Designing a minibinder against a CPBP family glutamic endopeptidase

The target is a CPBP family intramembrane glutamic endopeptidase from an unclassified Paraburkholderia.

Target sequence: MGGVFGYPTPGLDPFAGRPLWLKILWVALFAPLYETFLFQWLIIKFLRGPLRRSWGVAGVVSTVVFGLGHGHTDWRAIRMLATAAILTSIFIIEARRSGPAFRATFATHALFNSLTIALSL

Starting minibinder: SDDVVEEFEDLDDDESDDDLLPRVAKTVATLLARLYVALDSGDRSGATSILSSLITFSAAVAKKTKSPSPKAQDLRQLAADVVALSAIYIRLRQ

Structure prediction before any mutation:
């Protein structure tokens, strides 16, 4: 967490030297929860409701804000936009079928981050 | 959506990693644009089909980015992320 936004710098592992359970708690539970709430639920509900925008517009705005909010300015921004688009699409698919949009998006994100941690061990 | 994936697969396998990145970006942008059109129209089966096309596309990216270079690793990471997210959701939906 030493860097602000933008390029990663050497030694920027906020969990270096910390126990694995703390990394799991923050990366696989709290971050996906916070990000799903802010970048999918809140943005999409606001654009669909008060701003009366289409599902497509809501999806694009959510994807761009979430993806570019990671602060990358190179090809990695493309990766973040793609992954943000998938998570946003899951939310909209479920919302349009009256399914559990928040829960599906959060669970997918949390399991993805859990998998990433597992593969990094 | 398989048409753009087939077009990408048909590209010359001798392309450098620097030449491949813009083509990956183009295919991703096209599939995402189609995804948002399907989502906007309420075509849920179409949206799910596009997610399946992203999985197929990710396999094609991995096939074309076999070198050990940092750019090839980054492209394979994009492919891995797309596959993982899509597969997890498909499994949870069942």
């Amino acid at each position: 967490m030493g860097g602000v936004f933008g390029y990663p710098t050497p030694g920027l592992d906020p969990f270096a030297g910390r126990p694995l359970w703390l990394k799991i708690l923050w990366v696989a539970l709290f971050a996906p929860l916070y990000e799903t709430f802010l970048f999918q639920w809140l943005i999409i509900k606001f654009l669909r409701g008060p701003l009366r925008r289409s599902w497509g517009v809501a999806g694009v705005v959510s994807t761009v804000v979430f993806g570019l909010g990671h602060g990358h300015t190179d090809w990695r921004a493309i990766r973040m936009l793609a992954t943000a688009a998938i998570l946003t699409s899951i939310f909209i698919i479920e919302a349009r079928r009256s399914g559990p949009a928040f829960r599906a998006t959060f669970a997918t994100h949390a399991l993805f981050n859990s998998l990433t941690i597992a593969l990094s061990l | 959506s398989d048409d753009v994936v087939e077009e990408f697969e048909d590209l010359d396998d001798d392309e450098s990693d620097d030449d491949l990145l813009p083509r990956v970006a183009k295919t991703v942008a096209t599939l995402l644009a189609r995804l948002y059109v399907a989502l906007d129209s309420g075509d849920r089966s179409g949206a799910t089909s596009i997610l399946s096309s992203l999985i197929t596309f990710s396999a094609a990216v991995a096939k074309k980015t076999k070198s050990p270079s940092p750019k090839a690793q980054d492209l394979r990471q994009l492919a891995a992320d797309v596959v993982a997210l899509s597969a997890i959701y498909i499994r949870l939906r069942q």

All structures and outcomes here are computed, so each verdict reflects a predicted complex and none comes from an assay.

1. L21P with Y89L underperforms the starting design by a wide margin in silico. The binder's Tyr89, on helix 4, lies against target Ile90 and Glu94 and hydrogen bonds to the glutamate. Leucine keeps Ile90 but has neither the reach nor the hydroxyl for Glu94. On helix 2, Pro21 still meets target Trp75, though proline can strain a helix. Either substitution could be responsible, and the starting design remains the current lead.

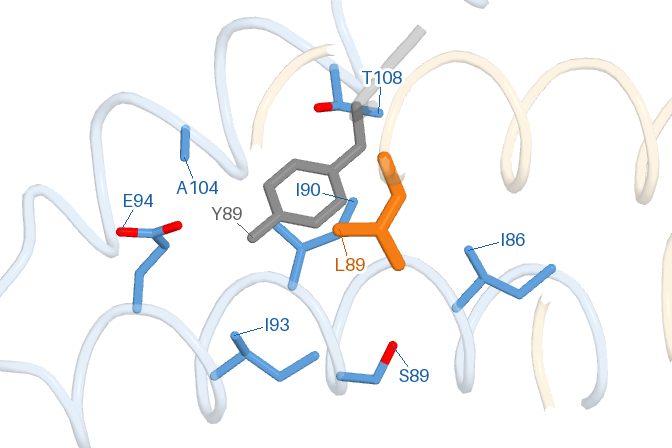
Y89L among target residues including Ile90, Ile93 and Glu94, with the old side chain in gray, the new one in orange and the target's residues in blue. The close-ups each come from a single predicted structure, whose polar contacts are dashed; the text counts only contacts that most of the models share.

2. Y36Q, V82M and I88N together are expected to hurt badly. On helix 2 of the binder, Tyr36 covers target Gly59, Val60 and Ala85 and hydrogen bonds to Thr63, whereas glutamine retains only Val60. On helix 4, Asn88 puts a polar amide where isoleucine sat against target Thr108, Leu111 and Phe112, and it loses the phenylalanine. Met82 meets target Ile86 much as valine did. The loss of nonpolar contact at binder positions 36 and 88 is the likeliest cause.

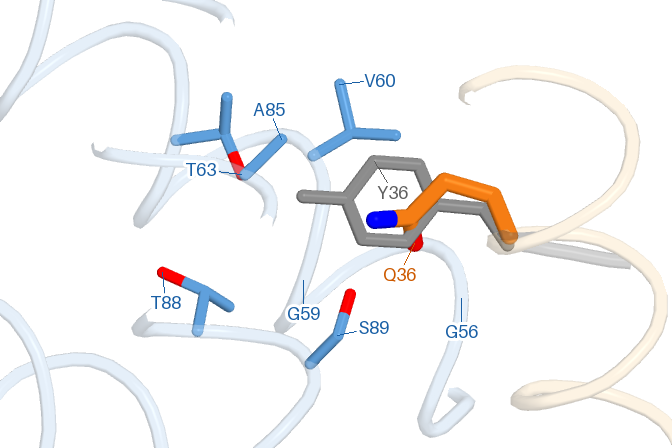
Y36Q beside target Gly59, Val60, Thr63 and Ala85.

3. V28I performs about as well as the current lead in silico. The binder's Val28, on helix 2, only grazes target Ala82, and the extra carbon of isoleucine adds an equally faint touch on Ile78. The position seems too far from the target for so small an extension to matter, and valine stays.

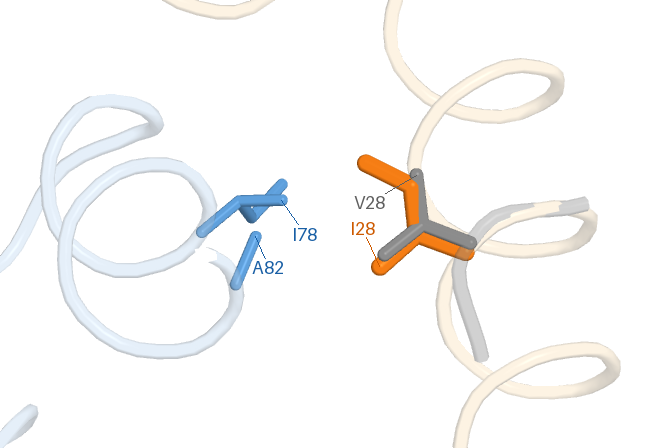
V28I near target Ile78 and Ala82.

4. The L85K, Y89F mutant falls far short of the current lead in silico. The binder's Leu85 sits in the middle of the helix 4 face, among target Thr83, Ile86, Leu87 and Phe112, a largely nonpolar site with nothing to balance a lysine's charge. Phenylalanine at binder position 89, meanwhile, lacks the hydroxyl that bonded to target Glu94. The binder shifts, and neither new side chain holds a lasting contact. Both substitutions are plausible causes, and both are dropped.

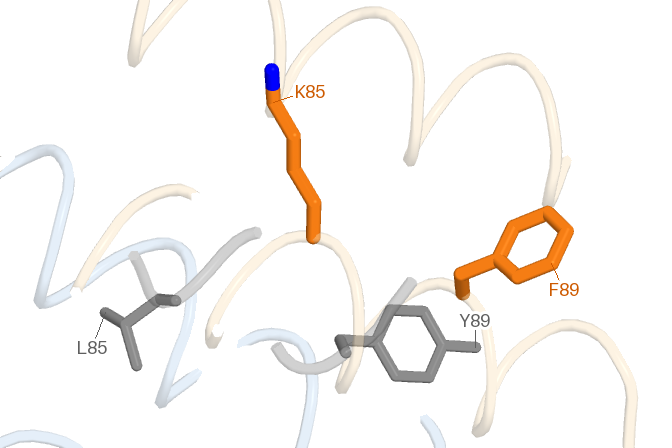
L85K and Y89F, with the old binder laid onto the new pose and no target residue near enough to be drawn.

5. A25W outperforms the current lead in silico. Alanine at this helix 2 position reaches only target Ile78, while the indole spreads across Ala77, Ile78 and Leu81. Nearby, the binder's Val24 picks up target Ile78, its Lys71 meets target Trp75, and its Asp74 meets target Arg79. A large ring probably suits this spot because it covers hydrophobic surface that a methyl group leaves open. The mutant becomes the current lead.

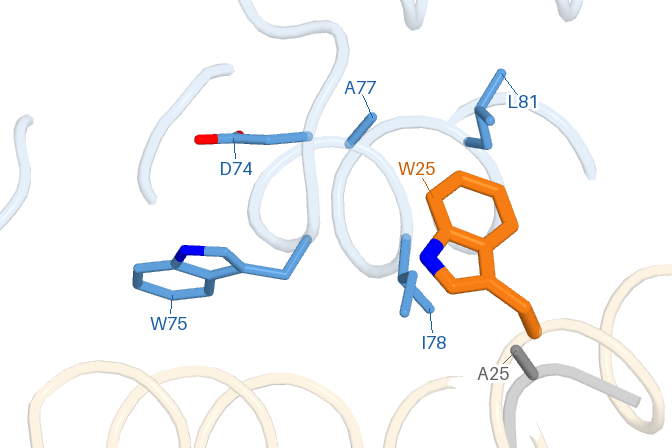
A25W against target Ala77, Ile78 and Leu81, with Asp74 and Trp75 also drawn.

6. S45A with K71I is expected to help. Binder position 45, on helix 3, has no persistent contact with the target as either serine or alanine, though alanine generally favors a helix. Position 71, on helix 4, rests against target Trp75 before and after. Isoleucine may give that indole a better nonpolar partner than a flexible, charged lysine, but the contacts are unchanged and do not say which substitution matters. Both are carried forward.

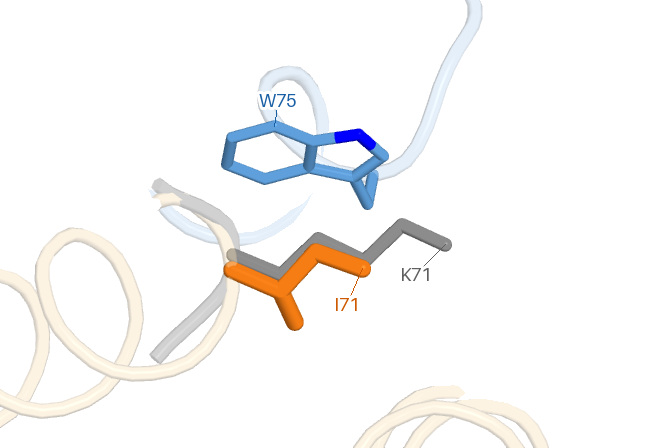
K71I next to target Trp75.

7. A47D, Q77N and L78M together underperform in silico. All three binder positions keep their partners: Asp47 stays by target Ile93, Asn77 by Arg79, and Met78 by Arg79 with Ala82 added. The losses appear on helix 2, where the binder's Leu39 leaves target Ser89 and Ile93 and its Asp40 leaves Gly56. A carboxylate beside an isoleucine is a poor match and may unsettle that corner, although this mutant does not isolate it. The current lead stands.

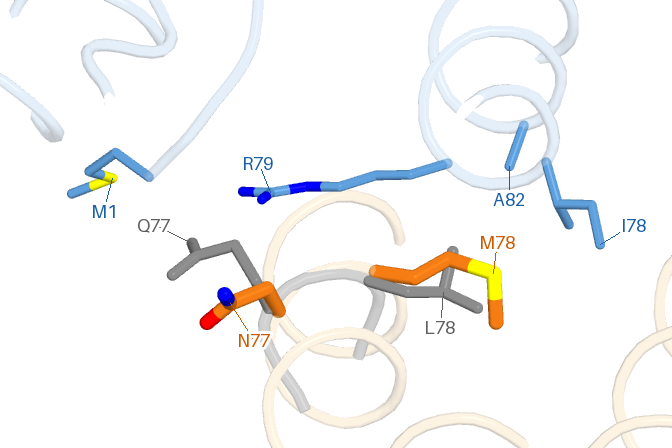
L78M and Q77N near target Ile78, Arg79 and Ala82.

8. The mutant carrying Y36F, S58Q and D74N outperforms the current lead in silico. The binder's Tyr36 faced target Gly59, Val60 and Thr63, with a hydrogen bond to the threonine. Phenylalanine lies on a different patch, formed by target Ile86, Ser89, Ile90 and Ile93. The rest of helix 2 adjusts too, with binder Leu32 moving from target Ala85 to Ile86 and binder Trp25 from target Ala77 to Ala82. The binder's Asn74 keeps target Trp75 but gives up a salt bridge to Arg79, and its Gln58 makes no regular contact. Seating a nonpolar ring among isoleucines is an attractive explanation, though the credit belongs to the set. All three substitutions enter the current lead.

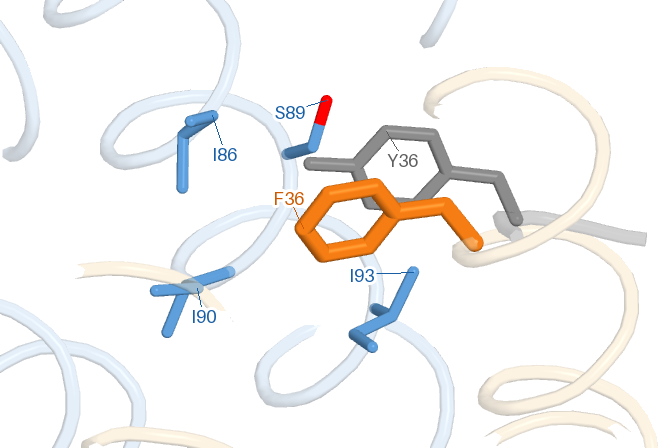
Y36F with target Ile86, Ser89, Ile90 and Ile93, the old binder laid onto the new pose.

9. N74D, A84P and Y89S in combination are expected to hurt severely. In the current lead, these binder positions meet target Trp75, Phe112 and the Ile90, Ile93, Glu94 cluster, respectively. In the mutant, the binder docks differently and none of them stays in contact. Aspartate at 74 was present in earlier leads, so suspicion falls more on the proline, which interrupts backbone hydrogen bonding in the middle of helix 4, and on the loss of the tyrosine ring.

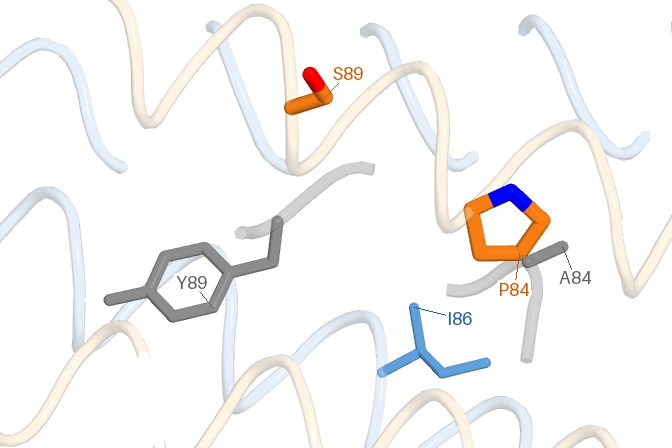
Y89S and A84P with target Ile86, the old binder laid onto the new pose.

10. L85D with R93E underperforms heavily in silico. The binder's Asp85 brings a carboxylate up against target Ile86, Thr108 and Phe112, where shedding its water is likely to be costly. The binder's Arg93 sat close to the like charge of target Arg97, but reversing it only creates another like pairing, with target Glu94. The pose shifts, and binder Phe36 turns up by target Gly59 and Val60. This is again a poor result with a charge at position 85, and again a second substitution clouds the attribution.

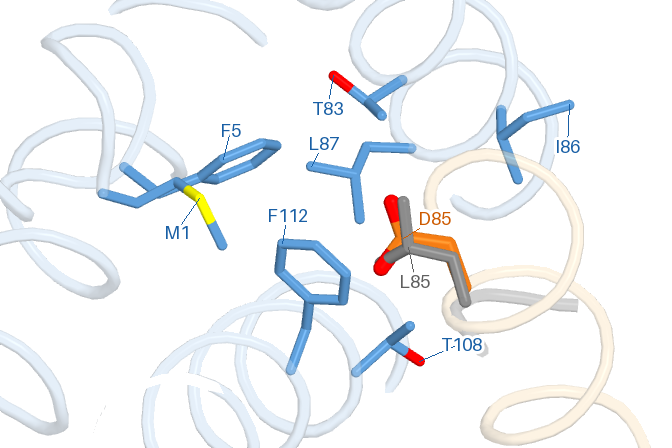
L85D surrounded by target Thr83, Ile86, Leu87, Thr108 and Phe112.

11. R93H on its own is expected to hurt. Despite their shared charge, the binder's Arg93 lies in contact with target Arg97, and histidine trades that for Ala104. Its neighbors at the end of helix 4 loosen as well: binder Tyr89 loses its packing with target Ile93 and Glu94, and binder Leu92 loses Thr108. The long arginine side chain apparently contributes more by its fit than it costs in repulsion, and it is retained.

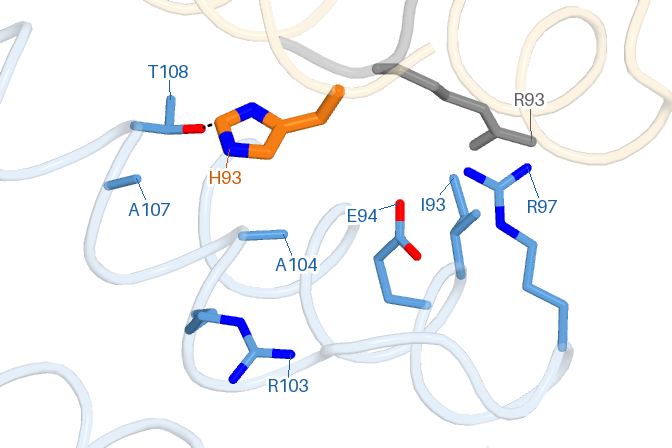
R93H near target Glu94, Arg97 and Ala104.

12. The F36L, R91A mutant underperforms the current lead in silico. Leucine at binder position 36 keeps target Ser89 and Ile93 but no longer reaches Ile86 or Ile90, and the binder's Asp40 and Tyr89 both lose target Ile93. Binder position 91, on helix 4, stays clear of the target with either side chain. The contacts therefore point to the smaller residue at 36, though an indirect effect of R91A is possible.

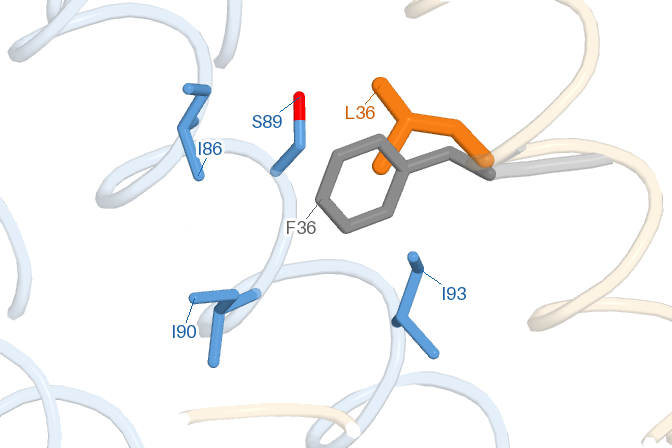
F36L facing target Ile86, Ser89, Ile90 and Ile93.

13. D81G is expected to make little difference. That is surprising, since the binder's Asp81, on helix 4, forms a salt bridge with target Arg79 and leans on Phe112, while glycine merely brushes Tyr7 and Phe112. In the mutant, however, the binder's Asn74 hydrogen bonds to target Arg79 and to the backbone of Trp75, which may compensate. The salt bridge looks replaceable, but with nothing gained the current lead keeps Asp81.

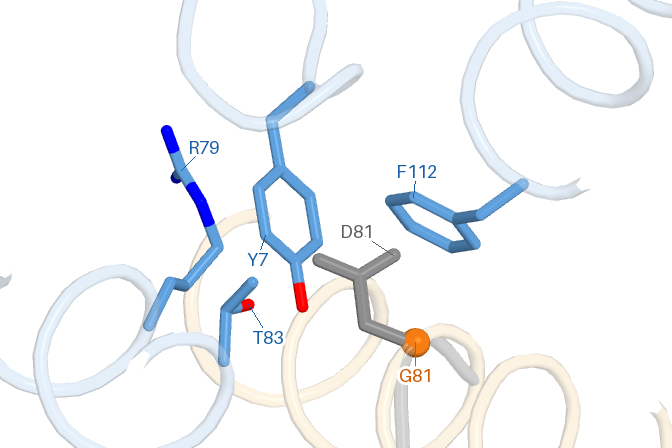
D81G near target Tyr7, Arg79, Thr83 and Phe112.

14. Q77N alone comes out level with the current lead in silico. The shorter amide on helix 4 still lies against target Arg79, and glutamine is kept. This suggests that A47D or L78M caused the setback in mutant 7, with the caveat that the lead has changed since then.

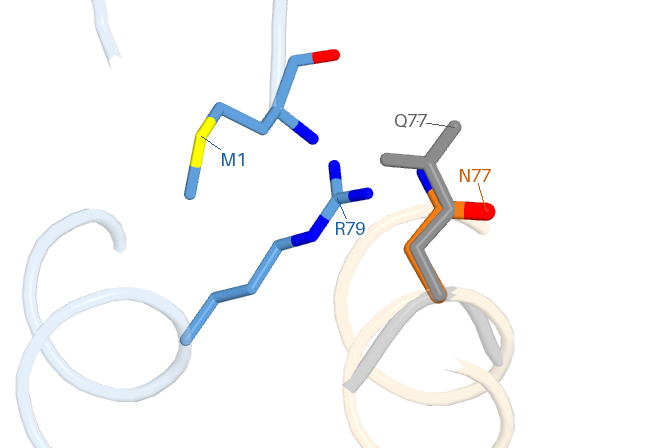
Q77N beside target Met1 and Arg79.

15. D13G, W25P and L85A together are expected neither to help nor to hurt appreciably. Binder position 13 is in a loop and does not engage the target. Pro25 retains target Ile78 but gives up Leu81 and Ala82, and the binder's Ala85 retains target Ile86 and Phe112 but loses Thr83. The contacts do not explain why these losses cost so little, especially given the earlier gain from Trp25. Position 85 can evidently be small and nonpolar in this combination, which hints that charge was the difficulty with lysine and aspartate. None of the three is adopted.

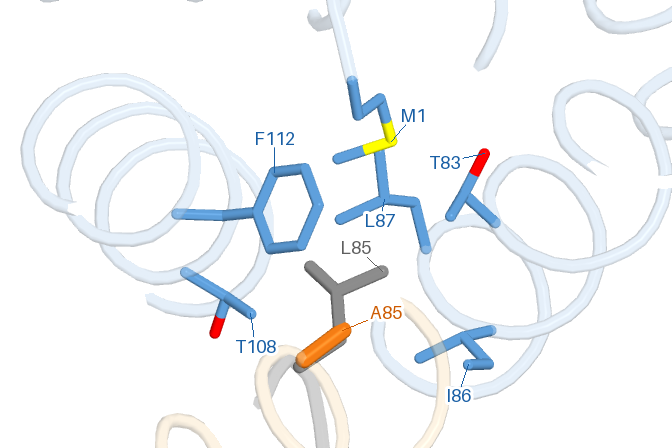
L85A with target Thr83, Ile86, Leu87 and Phe112.

16. F36L by itself underperforms in silico. As in mutant 12, leucine holds target Ser89 and Ile93 while losing Ile86 and Ile90, and the binder's Asp40 and Tyr89 come away from target Ile93. This substitution is thus enough to produce a setback without R91A. Leucine is hydrophobic, but seems too small to span the patch.

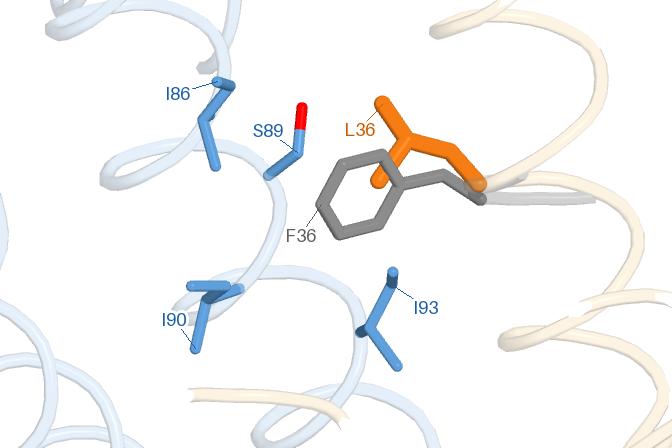
F36L alongside target Ile86, Ser89, Ile90 and Ile93.

17. Q77M, I88L and Y89D leave the mutant far behind the current lead in silico. The binder adopts another pose, in which its Leu88 sits on target Ile90 and Ile93, away from the Thr108, Leu111 and Phe112 that isoleucine covered. Its Met77 reaches target Phe112 and makes a backbone hydrogen bond with Arg79, while its Asp89 finds no stable partner. In the old pose, that aspartate would face the isoleucines and the like charge of target Glu94, making it the chief suspect among the three.

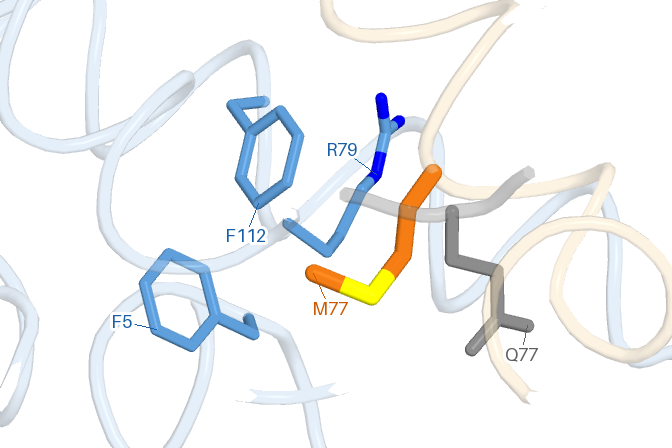
Q77M near target Phe5, Arg79 and Phe112, with the old binder laid onto the new pose.

18. F36W is expected to hurt. The indole keeps target Ile86, Ser89 and Ile93 and adds a hydrogen bond to the serine, but it loses Ile90, and once more the binder's Asp40 and Tyr89 lose target Ile93. The bigger ring probably fits the patch less closely, and the new bond does not make up the difference.

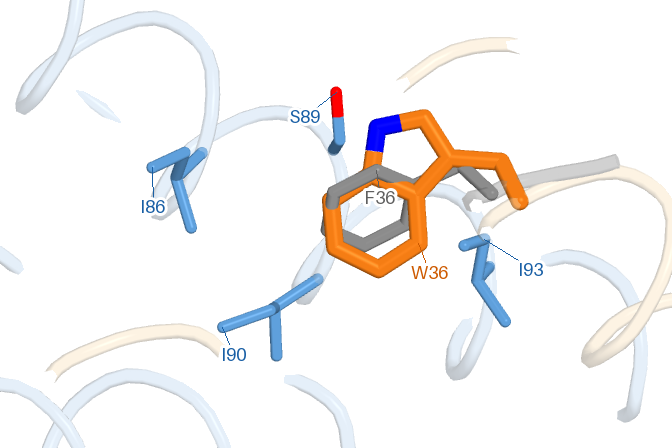
F36W against target Ile86, Ser89, Ile90 and Ile93.

19. F36N underperforms the current lead in silico. Asparagine hydrogen bonds to target Ser89 and touches Ile93, but leaves Ile86 and Ile90 uncovered. Leucine, tryptophan and asparagine at binder position 36 all lose target Ile90, and all separate the binder's Asp40 and Tyr89 from target Ile93. Phenylalanine therefore seems to have the shape that both fills the patch and keeps its neighbors seated, and it stays.

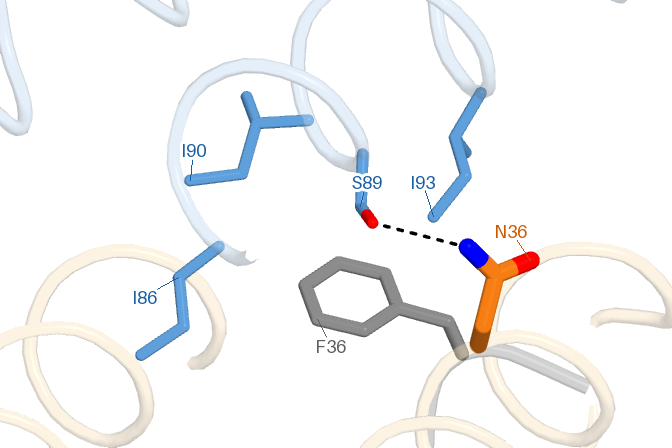
F36N next to target Ile86, Ser89, Ile90 and Ile93.

The best design overall is mutant 8, which outperforms the starting design by a wide margin in silico and carries A25W, Y36F, S45A, S58Q, K71I and D74N.

Final sequence: SDDVVEEFEDLDDDESDDDLLPRVWKTVATLLARLFVALDSGDRAGATSILSSLITFQAAVAKKTKSPSPIAQNLRQLAADVVALSAIYIRLRQ

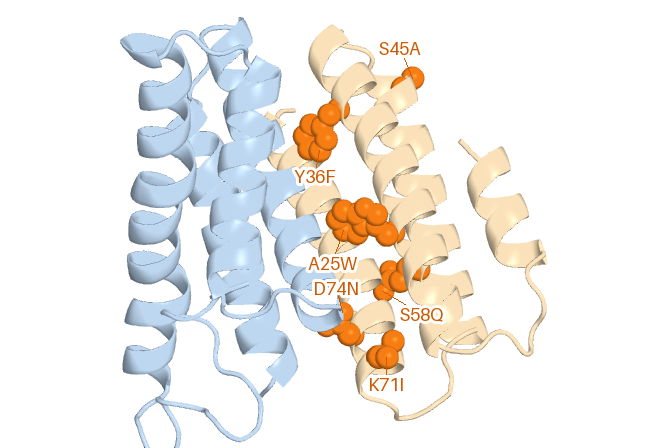
The whole final complex, with the target in pale blue, the binder in pale orange and the side chains that differ from the start as orange spheres.

For this target, the predictions favor two binder helices laid along a mostly nonpolar helical face. On helix 2, the clearest preference is for phenylalanine at position 36, covering target Ile86, Ser89, Ile90 and Ile93; leucine and tryptophan both do worse, as does asparagine, and a hydrogen bond to the serine is no substitute for fit. Tryptophan at binder position 25 improves on alanine near target Ile78 and Leu81, although one combination does without it. Isoleucine at binder position 71 is a reasonable partner for target Trp75, with the evidence shared with S45A.

On helix 4, the favored pattern is an uncharged, nonpolar residue at 85 against target Ile86 and Phe112, isoleucine at 88 against target Thr108, Leu111 and Phe112, and tyrosine at 89 to cover target Ile90 and bond to Glu94. Every mutant that replaces Ile88 or Tyr89, or puts a charge at 85, fares far worse, though always with other substitutions present. Arginine is preferred to histidine at binder position 93 despite the nearby target Arg97, while binder positions 28, 77 and 81 tolerate the single changes tried. The predictions argue for avoiding charged or small polar side chains against the hydrophobic patches and, more tentatively, proline in the middle of helix 4.